Shaping a minibinder against 50S ribosomal protein L7

The starting design is a 78-residue minibinder that lays its first and third helices against a mostly helical patch of 50S ribosomal protein L7 from Vagococcus. Every structure here is predicted, and every outcome is inferred from those predictions, with nothing measured.

Target sequence, possibly one domain of the protein: MTNKDKFLNLLGLATKAGKLISGDETTLKGVRSGKPKLVIVATDASEATIKKFRDKCDYYETPILVTCTKAELSYAIGKSRAIIGVCDNGFSRKMSELMKEE

Starting binder sequence: MSPAERAEAARLLHELKEWAEILSDETGIPVEELKTMAAELQAEYLRRYPNEPADRVEAIVARALERDVRRLARRRRQ

This is the structural model for those sequences.
Amino acid sequence: MTNKDKFLNLLGLATKAGKLISGDETTLKGVRSGKPKLVIVATDASEATIKKFRDKCDYYETPILVTCTKAELSYAIGKSRAIIGVCDNGFSRKMSELMKEE
Amino acid sequence: MSPAERAEAARLLHELKEWAEILSDETGIPVEELKTMAAELQAEYLRRYPNEPADRVEAIVARALERDVRRLARRRRQ
């Protein structure tokens, strides 16, 4: 399996374990309160959306990945979402490690 | 269970064992103990819900595993 495939499988597992928030407003509110330990934004989200989340995550010191298409993310979590917050340190570390490896 | 259903259950058990690894890192409980708990929970819940899709049972098991593991971790700290 590729690292992207492993990443998407972990995302599905995090969904099943109840460790995600998702959606623009919900995730943004979460970042402000420190809830997600990793934010994922789809590569095909609008430039404005990507910038908004990069800026907010930088301000609140929340790791962010712009990776995978909206379709890929949505399939993994079972609902149509371009923005996902991972609310567990263990999942966040493993998922971040996968996307650093080349 | 059909051969396809058995194969899916095995794949999903692998996912539950990955969750057990994460929980082991977070709680300090030995990973093999948690993998055993995951396998036992999956087997129990598949028997309890024979007509539910395996992935739906998997979501239930994943949440039950975390609940049981965190309760165990709390007891061992006392």

On the binder's first helix, W19 rests against target L13, A17, K19 and F91, and I22 against target G90, F91 and K94. Binder E15 and E21 form salt bridges with target K16 and K94, respectively. The third helix covers target K16 and A17, and its E66 pairs with target K19.

Each mutant is made from, and compared with, the best design so far, called the template. Mutations always refer to the binder.

What happens with E15A, which removes the first-helix glutamate paired with target K16?

Result: The mutant ranks far worse, and no reliable bound arrangement is predicted. This template may depend on the salt bridge to hold its position.

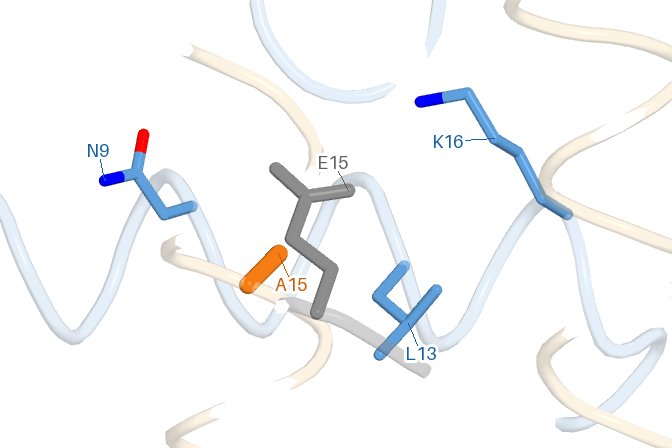
E15A beside target N9, L13 and K16, with the old side chain in gray, the new one in orange and target residues in blue. These views use one predicted model apiece and draw its polar contacts as dashes; the text goes by what most predictions agree on, which may be fewer bonds.

What about W19F with A59T? W19 lies on the patch around target L13 and F91, while A59, on the third helix, leans on target K16.

Result: This pair ranks far worse, and its placement on the target is uncertain. A smaller ring could weaken the packing and a branched threonine could strain the helix, but this mutant cannot separate the two.

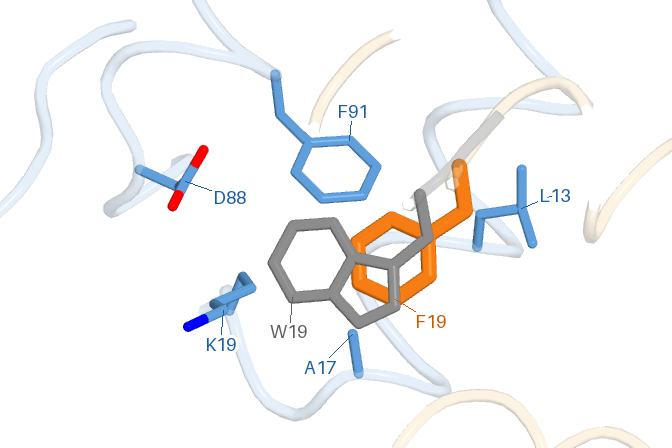
W19F among target L13, A17, K19, D88 and F91.

How does W19F fare alone, shrinking the ring that spans target L13, A17, K19 and F91?

Result: It ranks worse. Phenylalanine keeps target L13 and F91 but loses A17 and K19, so tryptophan's reach seems useful here. The milder drop suggests that A59T added to the previous loss.

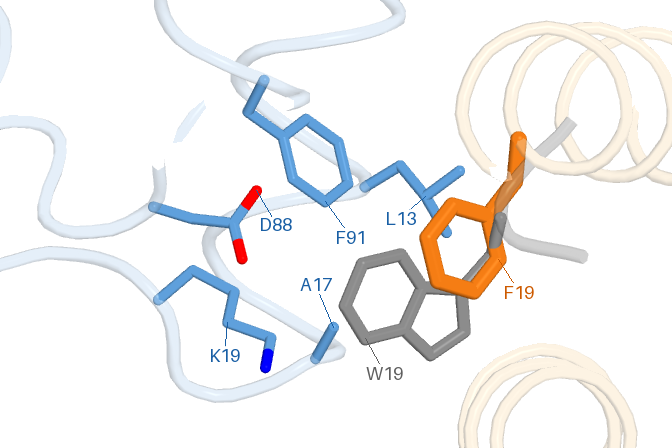
W19F with target L13, A17, K19, D88 and F91.

Suppose A59T, beside target K16, comes with E18M, at a first-helix site that only grazes target L10 and L13. Which way does the ranking move?

Result: The mutant ranks worse. M18 settles on target L10 and T59 stays against target K16, but binder A62 loses its packing on target A17. A disturbed third helix may outweigh the new hydrophobic contact.

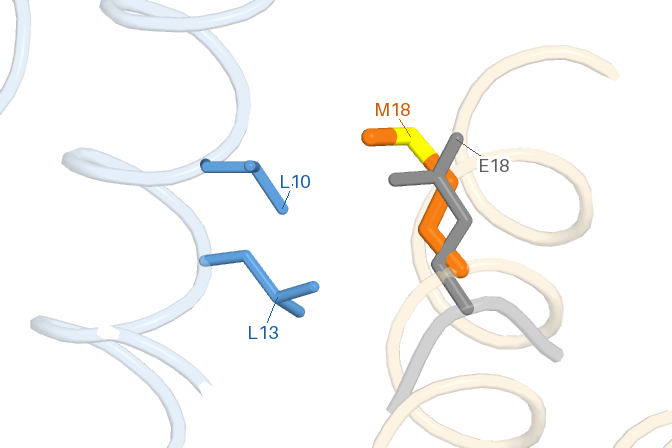
E18M near target L10 and L13.

W19 and I22 both touch target F91, and I22 also meets target G90 and K94. What follows from W19Q with I22V?

Result: The design ranks far worse, with no dependable docking. A polar amide and a shorter branch probably cover this hydrophobic patch poorly, though each one's share is unknown.

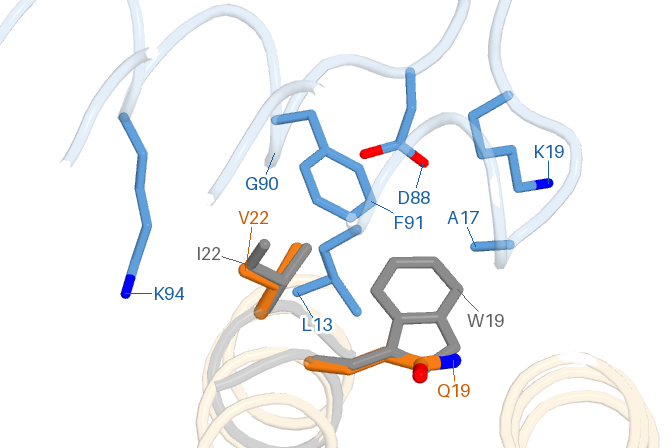
W19Q and I22V laid onto the template's pose, near target L13, A17, G90, F91 and K94.

And if the same two neighbors of target F91 are changed by W19Y and I22Q?

Result: This too ranks far worse and cannot be placed with confidence. Tyrosine is aromatic, but both mutations bring polar groups that may be costly to bury.

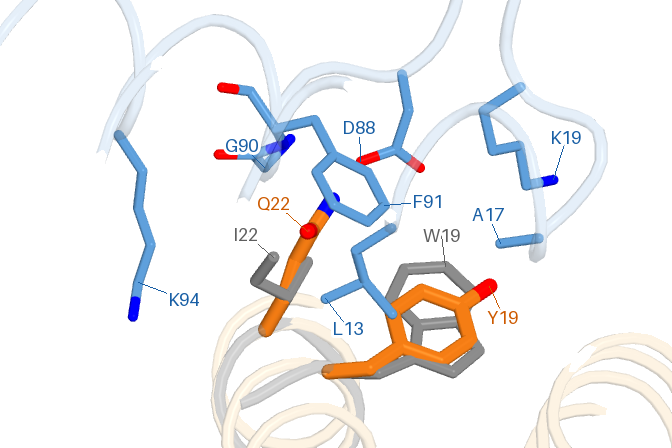
W19Y and I22Q laid onto the template's pose, near target L13, A17, G90, F91 and K94.

What does E15A do alongside R76L? E15 pairs with target K16, whereas R76, on the third helix, has no lasting contact with the target.

Result: The mutant ranks far worse, without a well-defined complex. E15A alone did the same, so it is probably enough to explain the drop.

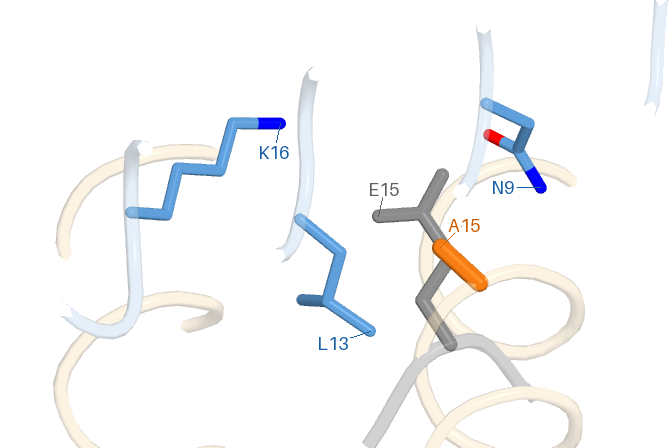
E15A near target N9, L13 and K16.

How about E15Y with I22V, putting a ring in place of the charge facing target K16 and shortening the side chain on target G90, F91 and K94?

Result: It ranks far worse, and the binder's position is unresolved. The missing salt bridge, thinner packing or both could be responsible.

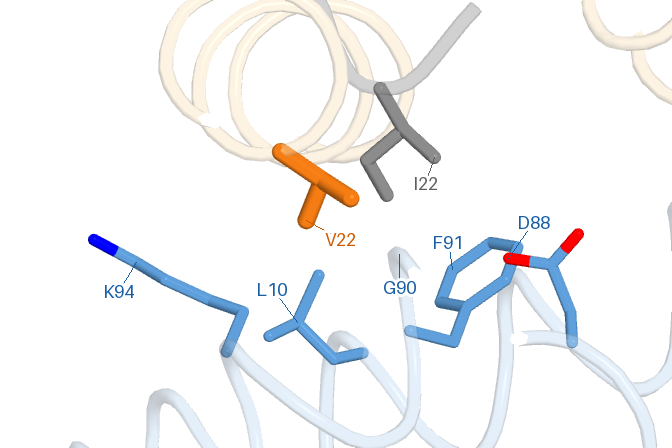
I22V among target L10, D88, G90, F91 and K94.

L12, on the first helix, just brushes target K16, and I60, on the third, makes no consistent target contact. What comes of L12F with I60M?

Result: The pair ranks far better and becomes the template. F12 still only brushes target K16, and M60 stays off the interface. Binder A62 now packs against target K16, while binder R11 brings its positive charge near that lysine. These contacts hardly explain so large a gain; perhaps the mutations improve how the binder's helices fit together.

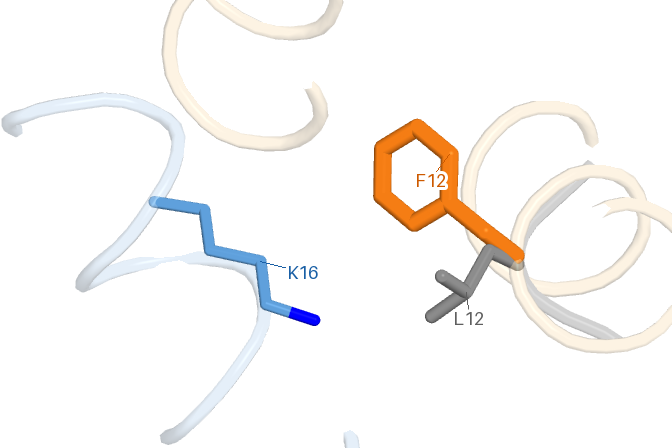
L12F beside target K16.

In this template, E15 still pairs with target K16. What does E15A do here?

Result: It ranks better and is carried forward. A15 nestles against target N9 and L13. Binder R11, F12 and H14 gain packing on target N9, L13 and M1, respectively, though W19 loses target K19. With F12 and M60 present, the salt bridge appears dispensable, and a small side chain may let the first helix sit closer. The same mutation can have opposite effects in different backgrounds.

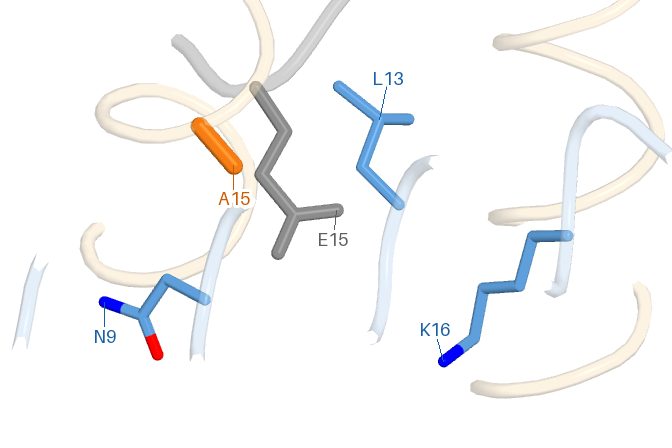
E15A with target N9, L13 and K16.

R11 now hydrogen-bonds to target N9 and rests against it, while A15 meets target N9 and L13. What about R11Q with A15G?

Result: The mutant ranks worse. Both new residues make only faint contact, and binder E18 loses a salt bridge to target K94, although F12 gains packing on target K16 and E26 a hydrogen bond to the backbone of target G90. Looser packing around target N9 is a plausible cause, as is glycine's tendency to destabilize helices.

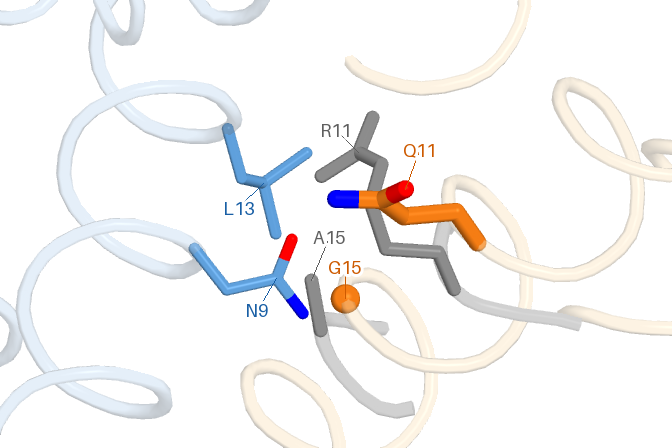
A15G and R11Q beside target N9 and L13.

On the third helix, A62 sits against target K16 and A17, and R63 skims target K16. How do A62L and R63Q fare together?

Result: They rank far worse. L62 additionally reaches target L13, Q63 meets target A17 and hydrogen-bonds to the backbone of target K16, and W19 regains target K19. Yet binder R11, F12 and H14 lose their packing on target N9, L13 and M1. The bulkier leucine may wedge the first helix away, though its effect is not isolated.

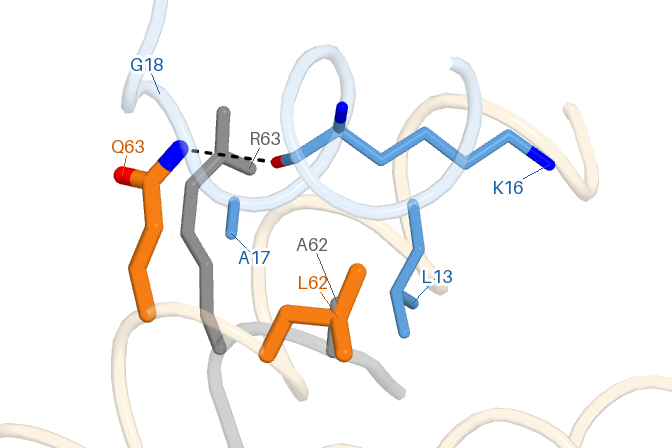
A62L and R63Q near target L13, K16, A17 and G18.

What do E18M and A59T do in the current template, where E18 pairs with target K94 and A59 scarcely reaches target K16?

Result: This time the pair ranks better, and both mutations join the template. M18 lies across target K6 and L10, while T59 remains marginal. Binder R11 trades packing on target N9 for a backbone hydrogen bond to it. Flexible methionine suits a leucine and the hydrocarbon stem of a lysine, and the earlier mutations may have positioned it to reach both without costing A62 its contact.

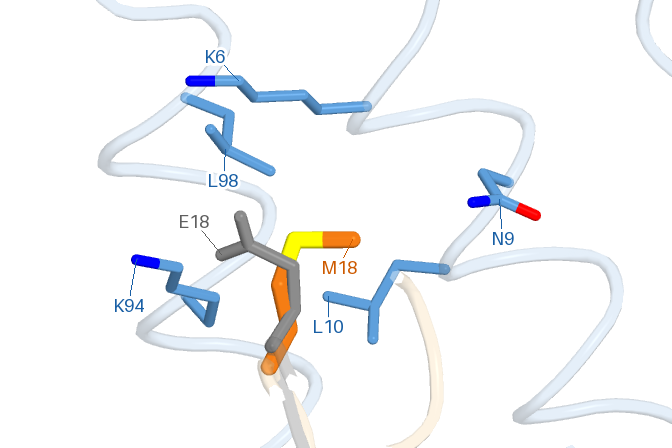
E18M among target K6, N9, L10, K94 and L98.

Binder L16, on the first helix, presses against target L13. What happens with L16W?

Result: The mutant ranks far worse. W16 still meets target L13, but binder R11 loses a hydrogen bond to target N9 and is no longer close to target K16. The large ring probably shifts the helix without adding a new partner.

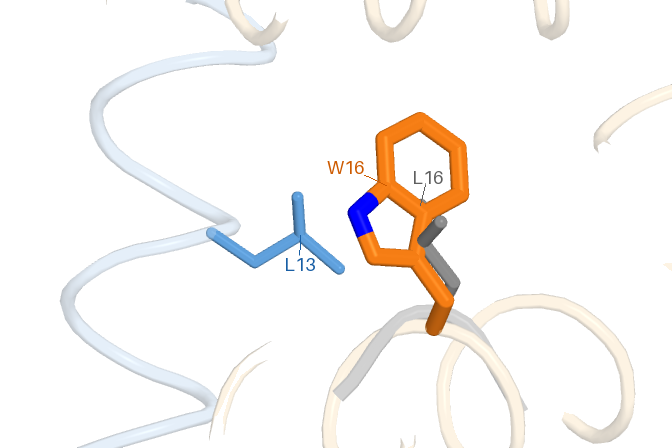
L16W beside target L13.

W19 covers target L13, A17 and F91, and E66 forms the salt bridge with target K19. Where does W19I with E66W rank?

Result: It ranks far worse, with no trustworthy bound structure. Branched isoleucine may fit the patch poorly, and tryptophan cannot replace the glutamate's charge; either could matter.

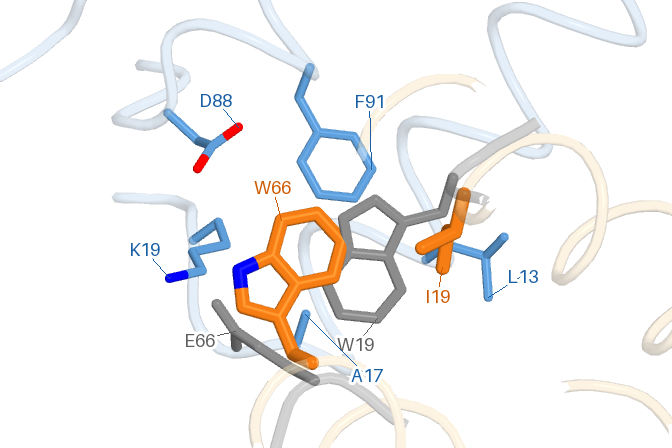
W19I and E66W among target L13, A17, K19, D88 and F91.

What if W19M, on that same patch, comes with H14L, at a first-helix site touching target M1 and K6?

Result: The mutant ranks about the same, and the template stays. M19 holds target L13 and F91 but not A17, and L14 only grazes target M1 and N9. The reduced contacts do not explain the tie; methionine may be pliable enough to stand in for tryptophan in this background.

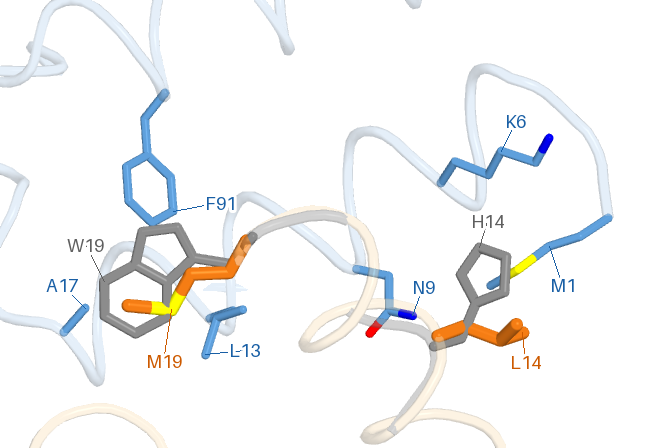
W19M and H14L with target M1, K6, N9, L13, A17 and F91.

How about H14N with D55E? H14 lies against target M1 and K6, while D55, on the third helix, packs and forms a salt bridge with target K16.

Result: The ranking is essentially unchanged, and neither mutation is kept. N14 lightly touches target M1 and N9, and E55 hardly meets target K16. These edge contacts seem to contribute little, perhaps because binder E58 also pairs with target K16.

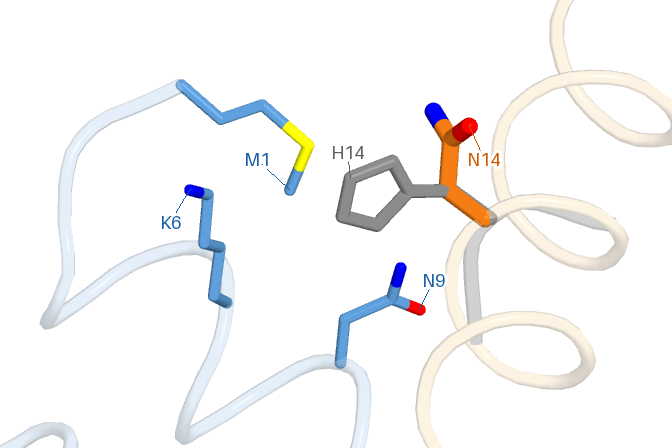
H14N near target M1, K6 and N9.

The best design overall carries L12F, E15A, E18M, A59T and I60M. It ranks far better than the start, and its interface is predicted with confidence.

Final binder sequence: MSPAERAEAARFLHALKMWAEILSDETGIPVEELKTMAAELQAEYLRRYPNEPADRVETMVARALERDVRRLARRRRQ

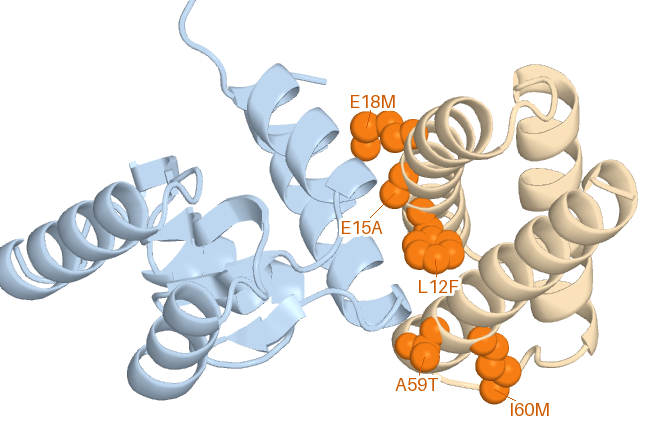
The whole final complex, with the target in pale blue, the binder in pale orange and the side chains that differ from the start as orange spheres.

Against this target, the predictions favor a hydrophobic stripe along the binder's first helix. F12 and L16 meet target L13, a small A15 fits against target N9 and L13, and M18 reaches target K6 and L10. W19 and I22 cover the area around target F91. Position 19 favors a large nonpolar side chain, with methionine tolerated alongside H14L. Background matters: E15A and the pairing of E18M with A59T improve the ranking only in templates that already contain F12 and M60.

Around that stripe, the favored design keeps a small A62 over target K16 and A17, a hydrogen bond from R11 to target N9, and acidic partners for the lysines: E21 for target K94, E66 for target K19, and D55 and E58 for target K16. Binder positions 14 and 55 appear forgiving. The predictions disfavor tryptophan at binder position 16 and, on the evidence of paired mutations, polar or shorter branched replacements at 19 and 22, glycine at 15, and added bulk at 62 or 66.